Nanobody substitutions against peptidyl-prolyl cis-trans isomerase C

The target is peptidyl-prolyl cis-trans isomerase C: MSKAAARHILVATEAKCLDLKKQIENGTDFAELARKHSTCPSGKQGGALGTFGRGQMVPEFDQVVFSAPVGEVQMVQTQFGYHLVEVTHRAD

The starting nanobody, numbered sequentially rather than by an antibody scheme: EVQLVESGGGLVQAGGSLRLFCAASGFTLSDYLTAWLRQAPGKRREWVALIREDGITYYADSVKDRFTISRDNAKNTVSLQMNSLKPEDTAIYFCARLEDALPPLWGQGTQVTVSS

In silico complex, binder last:
């Protein structure tokens, strides 16, 4: 079955999420932004989620993680706000 | 067993106040990110307030300065104080335990109705 590893940053607003995305695109370290800004406890570990299978995460997040190019930061909205997510590894 | 149970909903006039409670059993709320969300008729469920394990809080713009989320660690509860209520605040309010992008643990919801 499909497996992926990813990291993410959850923030409350789209504006904040886009701002952080732009900072990452300009070279700011993803893990540092996760530590500083993520509302999730995983932010303390740079946003790392470890390895998980298809269907384990909420549908919006799952769809992005199992379709996006590895290494590209994507924005996804869930009921809890806006995520920046980067797939670090995927095995299909 | 692990669950969340909301209470405190009801009918209130515009401009009034209401306090919601969310009681957790089977786990310690202060270990998790906890949220209040709401679902108005015909709309998607949206978050309104969050409290982190370390106590830092966040609010949606639509409720900022009117709603206050707080946690009572001794009672293992989270509450939502809602002031200056408006008819557009009418919704089913849900408490949720969040863990990254995993499916949340949900309460059953409590109805809040604000009449004009």
């Amino acid at each position: 079955m499909s497996k992926a590893a990813a990291r993410h940053i959850l923030v409350a607003t789209e504006a904040k999420c886009l701002d952080l995305k732009k900072q990452i695109e300009n070279g700011t370290d993803f893990a540092e932004l996760a530590r500083k800004h993520s509302t999730c406890p995983s932010g303390k570990q740079g946003g790392a989620l470890g390895t998980f299978g298809r269907g384990q995460m909420v549908p919006e997040f799952d769809q992005v993680v199992f379709s996006a190019p590895v290494g590209e930061v994507q924005m996804v909205q869930t009921q809890f706000g806006y995520h920046l997510v980067e797939v670090t590894h995927r095995a299909d | 067993e692990v669950q969340l149970v909301e209470s405190g909903g009801g009918l209130v006039q515009a401009g009034g106040s209401l306090r919601l409670f969310c009681a957790a059993s089977g786990f310690t709320l202060s270990d998790y990110l906890t949220a209040w969300l709401r679902q108005a008729p015909g709309k998607r469920r949206e978050w309104v307030a969050l409290i982190r394990e370390d106590g830092i809080t966040y609010y949606a713009d639509s409720v900022k300065d009117r709603f206050t989320i707080s946690r009572d660690n001794a009672k293992n509860t989270v509450s939502l104080q809602m002031n200056s209520l408006k008819p557009e605040d009418t919704a089913i309010y849900f408490c949720a335990r969040l863990e990254d992008a995993l499916p949340p643990l949900w309460g059953q919801g409590t109805q809040v109705t604000v009449s004009s």

Every structure and binding outcome here comes from prediction, and none has been measured.

1. The starting design is the parent, and the first mutant is L33G, in CDR1, where the leucine rests against the target's T39. The substitution is predicted to weaken affinity sharply, and the complex no longer has a reliable pose. Glycine removes the side chain and loosens the backbone, so the likely cost is a lost contact, a less ordered loop, or both.

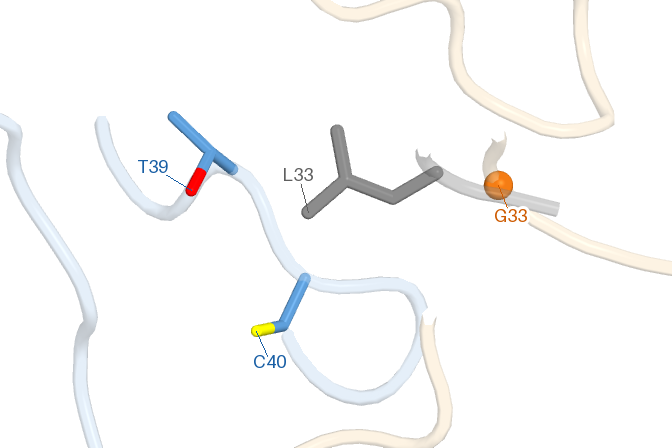
L33G beside target T39 and C40, with the old side chain gray, the new one orange and the target's residues blue. The close-ups each come from a single predicted structure, whose polar contacts are dashed; the text counts only contacts that most of the models share.

2. In Y58L+D100E, the CDR2 tyrosine lies against target T39, while the CDR3 aspartate hydrogen-bonds to target H8 and S42 and touches L49. The predicted binding is weaker than the parent's. L58 still meets T39, and E100 keeps both hydrogen bonds and adds contacts with C40 and the S42 backbone, but the binder's W47 loses target F80. The longer acid or the missing ring may shift the binder; the pair cannot tell us which.

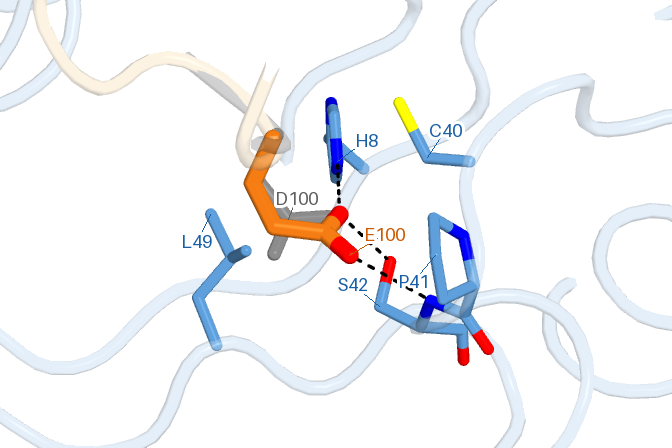
D100E with target H8, C40, P41, S42 and L49.

3. L50D replaces a CDR2 leucine that only grazes target F80. Modelling gives severely impaired binding, with no dependable placement of the binder. A short carboxylate beside an aromatic ring probably has to shed water without finding a partner for its charge.

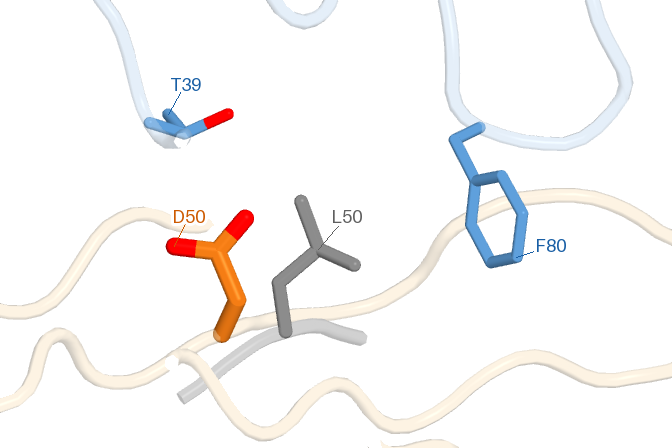
L50D near target T39 and F80.

4. Y58T+L98N changes the tyrosine on target T39 and a CDR3 leucine that sits against target F80. This mutant is expected to engage the target far less strongly than the parent, and its pose is uncertain. An amide is a poor substitute for leucine against a phenyl ring, though the loss of the tyrosine may matter too.

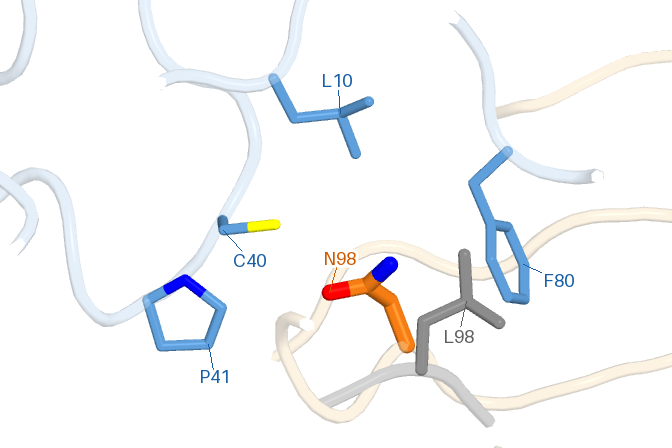
L98N with target L10, C40, P41 and F80.

5. L50W returns to the leucine at the edge of target F80. It likely makes the binder neither tighter nor looser. The indole reaches target L10, V11, A12, T39 and F80, so there is evidently room here, but the extra contacts do not explain the flat result. The parent keeps its leucine.

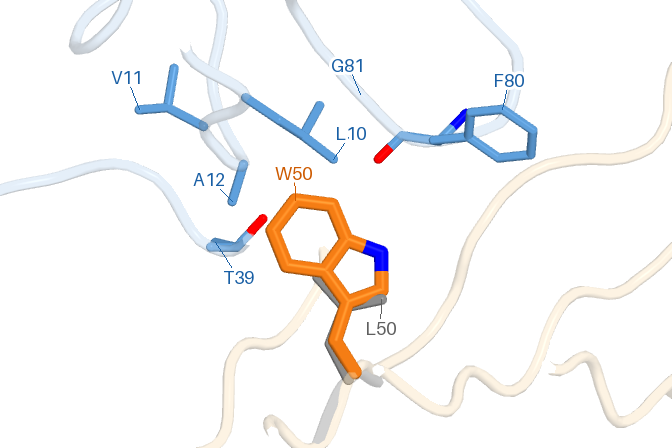
L50W among target L10, V11, A12, T39, F80 and G81.

6. P104W replaces a CDR3 proline that lies against target F80. Predicted binding drops steeply, and no trustworthy complex emerges. Proline offers a compact nonpolar surface and restrains the backbone; tryptophan gives up that restraint and may be too large for the space.

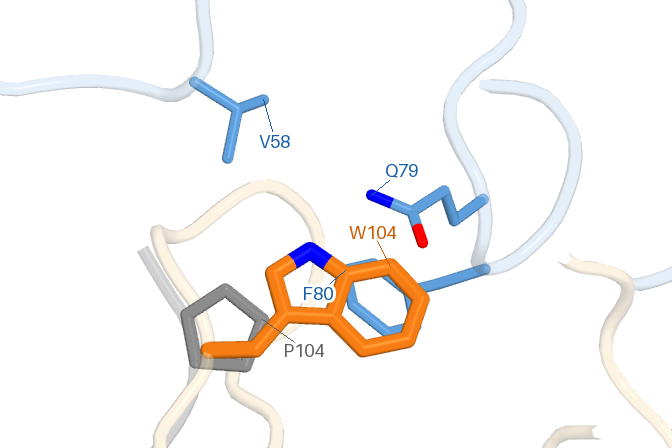
P104W, laid onto the parent's pose, with target V58, Q79 and F80.

7. R52H alters a CDR2 arginine in contact with target T39. The substitution is predicted to weaken affinity greatly, leaving the binding mode unresolved. A rigid imidazole close to the backbone may fit poorly where a flexible chain can bend aside, which need not mean that arginine itself is required.

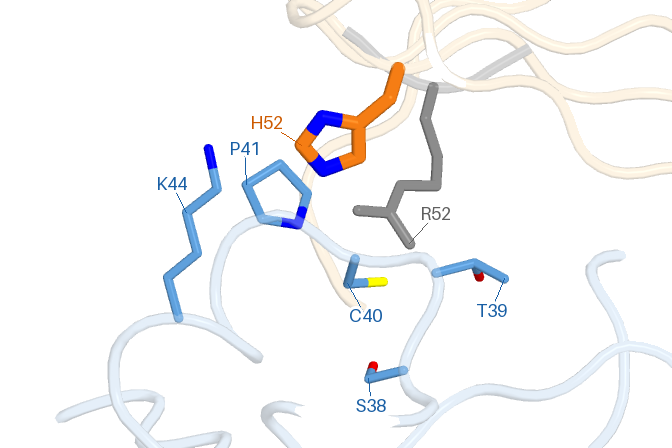
R52H with target S38, T39, C40, P41 and K44.

8. D100S takes the aspartate that bonds to target H8 and S42 and makes that change alone. The computed binding is much weaker than the parent's, without a credible pose. Serine is shorter and uncharged, and probably cannot bridge the histidine on its strand and the serine on its helix as a carboxylate can.

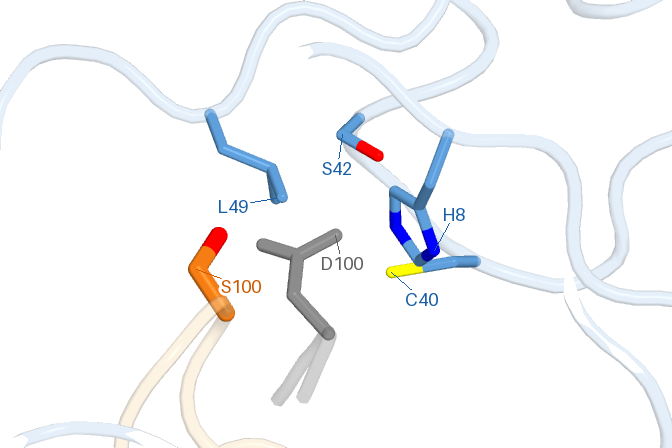
D100S with target H8, C40, S42 and L49.

9. L33F revisits the CDR1 leucine on target T39. The model gives badly impaired binding and cannot place the binder with any certainty. Since glycine also fares badly, I read this as a position with a narrow size tolerance, where a ring may crowd the T39 loop.

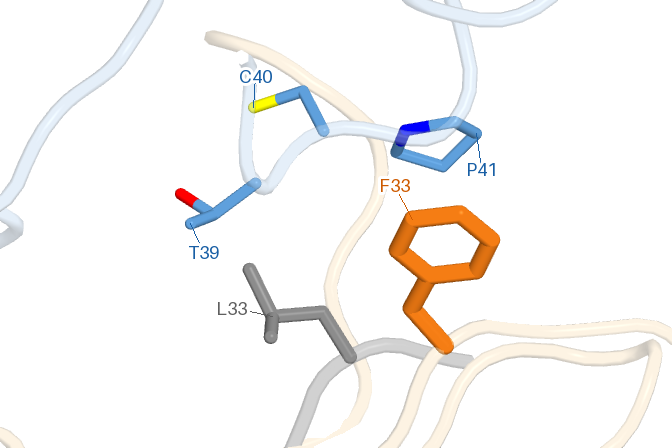
L33F with target T39, C40 and P41.

10. Y58S+L102Y pairs the tyrosine on target T39 with a CDR3 leucine that leans on target M57. The mutant is expected to engage the target less strongly than the parent. Y102 keeps M57 and adds Q56, but S58 holds no consistent contact, and the binder's W47 again loses target F80. That loss also accompanies Y58L+D100E, which hints that Y58 helps seat W47, although neither mutant isolates it.

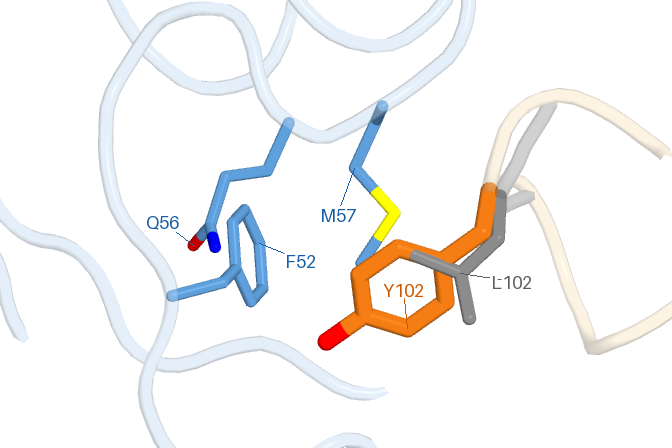
L102Y with target F52, Q56 and M57.

11. A101Y changes a CDR3 alanine whose methyl sits against target M57 and F61 and whose backbone hydrogen-bonds to that of V58. It likely makes a far looser binder, and the pose becomes unreliable. The hollow probably cannot take a phenol ring, and pushing the loop outward would also break the backbone bond.

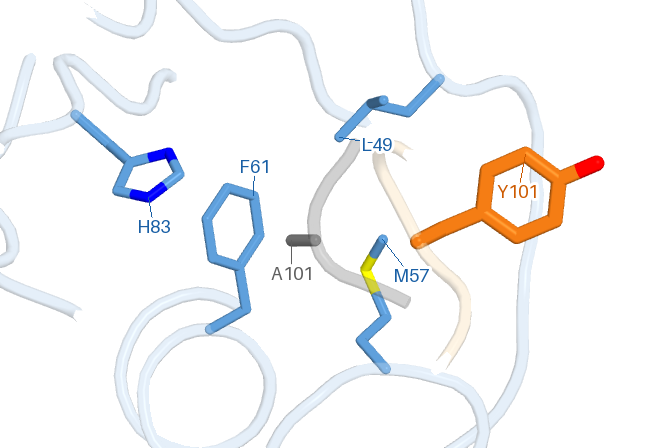
A101Y with target L49, M57, F61 and H83.

12. L50Q is another substitution of the leucine that skims target F80. Predicted binding stays about level, and the parent is retained. The amide hydrogen-bonds to target T39 and the F80 backbone, perhaps just repaying the cost of its desolvation. With leucine, tryptophan and glutamine all tolerated, the trouble with aspartate looks more like charge than polarity.

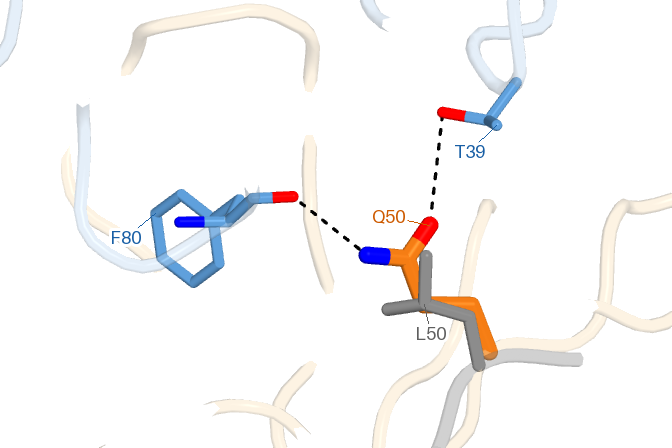
L50Q with target T39 and F80.

13. L98A+D100Y replaces both the leucine on target F80 and the aspartate bonded to target H8 and S42. Together they are predicted to weaken affinity drastically, with no settled pose. Alanine offers F80 less surface, and tyrosine puts a bulky neutral ring where the carboxylate was. Either could be enough.

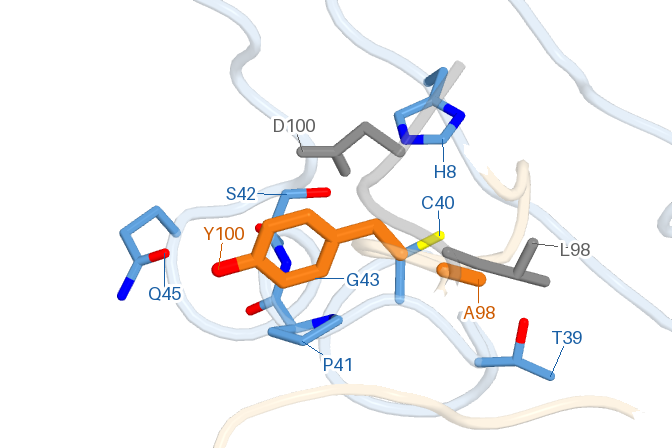
L98A+D100Y, laid onto the parent's pose, with target H8, T39, C40, P41, S42, G43 and Q45.

14. L98K changes only the leucine against target F80. The computed binding is far weaker than the parent's, and the binder's position is poorly defined. Lysine has a greasy stem, but its charged tip is probably costly to bury in this nonpolar patch.

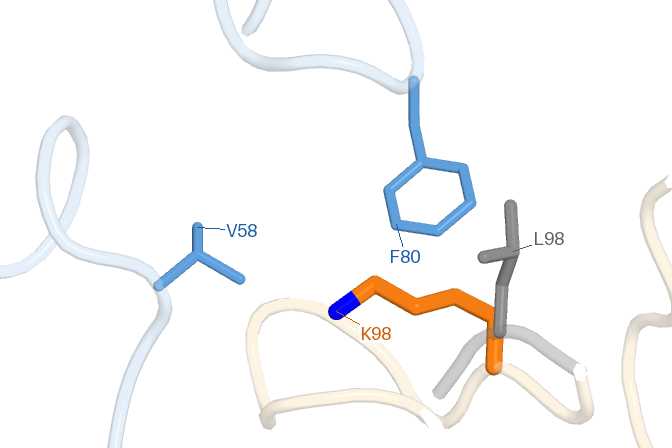
L98K with target V58 and F80.

15. L98G+L102A trims two CDR3 leucines, which contact target F80 and M57 respectively. Modelling gives heavily impaired binding and no convincing complex. The loop loses hydrophobic surface at both sites and gains flexibility from the glycine, a plausible explanation that does not apportion the blame.

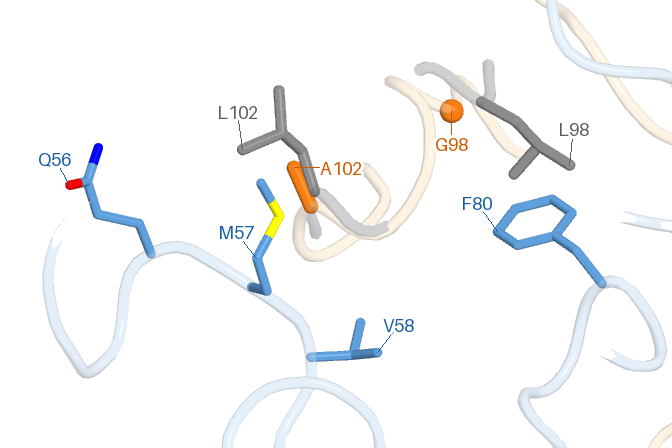
L98G+L102A with target Q56, M57, V58 and F80.

16. E53D shortens a CDR2 glutamate that touches target P41 and forms a salt bridge with K44 on the same helix. The mutant is expected to engage the target more strongly, and it becomes the parent. D53 has the same partners, so the contacts alone do not account for the gain. With one fewer rotatable bond, aspartate may make the salt bridge at a lower entropic cost.

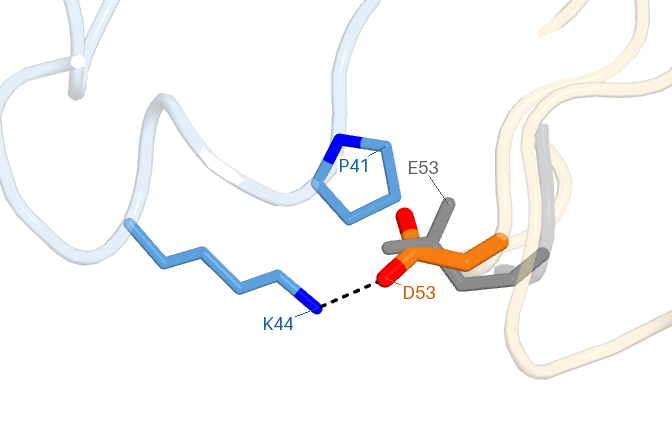
E53D with target P41 and K44.

17. On this new parent, L102M replaces the leucine against target M57. It likely makes a looser binder and is not kept. M102 still meets M57, and the binder's P103 even gains target V58, so no lost contact explains the decline. Perhaps branched leucine presents a better-ordered surface than flexible methionine.

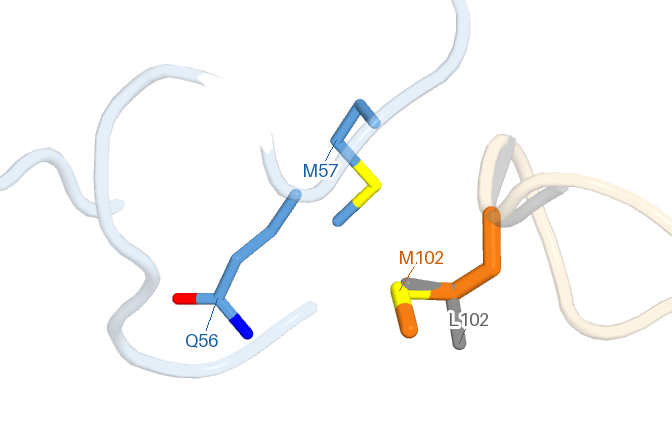
L102M with target Q56 and M57.

18. R52S+L98V changes the arginine, which in this parent touches target T39 and hydrogen-bonds to the S38 backbone, along with the leucine on target F80. Predicted binding rises substantially, and both substitutions are kept. S52 only brushes T39 and V98 stays on F80, while the binder's D54 gains a salt bridge to target K44 and its P103 reaches target V58. Removing the arginine may free D54 to meet the lysine, with serine small enough to avoid histidine's apparent misfit. Valine keeps a branched hydrocarbon against F80 and may let CDR3 settle closer. Neither is tested alone, so the credit belongs to the pair.

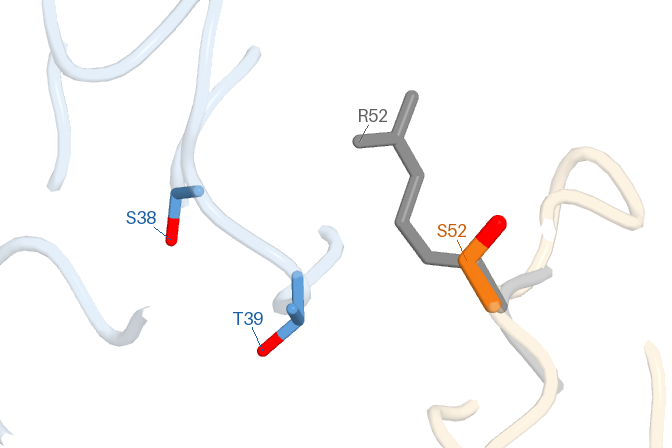
R52S with target S38 and T39.

The best design is R52S+E53D+L98V, which has a confidently modelled interface and is predicted to bind far better than the start: EVQLVESGGGLVQAGGSLRLFCAASGFTLSDYLTAWLRQAPGKRREWVALISDDGITYYADSVKDRFTISRDNAKNTVSLQMNSLKPEDTAIYFCARVEDALPPLWGQGTQVTVSS

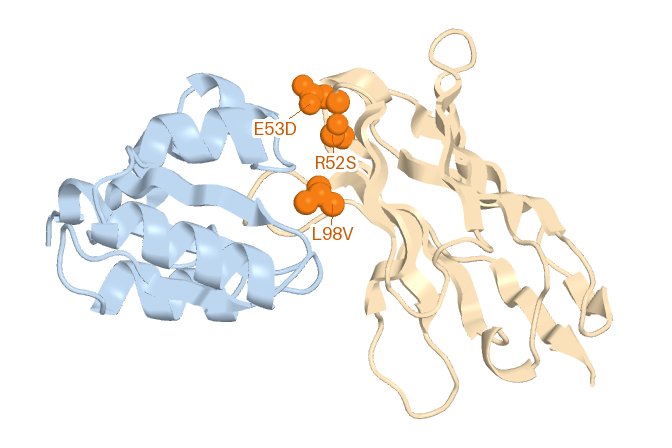
The whole final complex, with the target pale blue, the binder pale orange and the side chains that differ from the start as orange spheres.

The predictions favor a binder that surrounds the target's F80 with nonpolar groups, here A35, L37, W47, A96, V98, P104 and W106. Binder position 98 suits a branched aliphatic residue; lysine does badly there, as do the pairs containing asparagine, alanine or glycine. Proline is preferable to tryptophan at 104. Along target M57, V58 and F61, the preference is for a small residue at binder 101 with its backbone hydrogen bond intact, followed by L102 and P103.

On the polar side, the predictions favor aspartate at binder 100 for target H8 and S42, and short acids at binder 53 and 54 for target K44. Around target T39, they favor leucine at binder 33 and keeping Y58, though that tyrosine is never changed alone. Serine suits binder 52, at least alongside V98. Binder position 50 accepts varied neutral side chains without a clear gain. The things to avoid are charge next to the target's F80, rings at binder 33, 52 and 101, and the assumption that more contacts mean tighter predicted binding.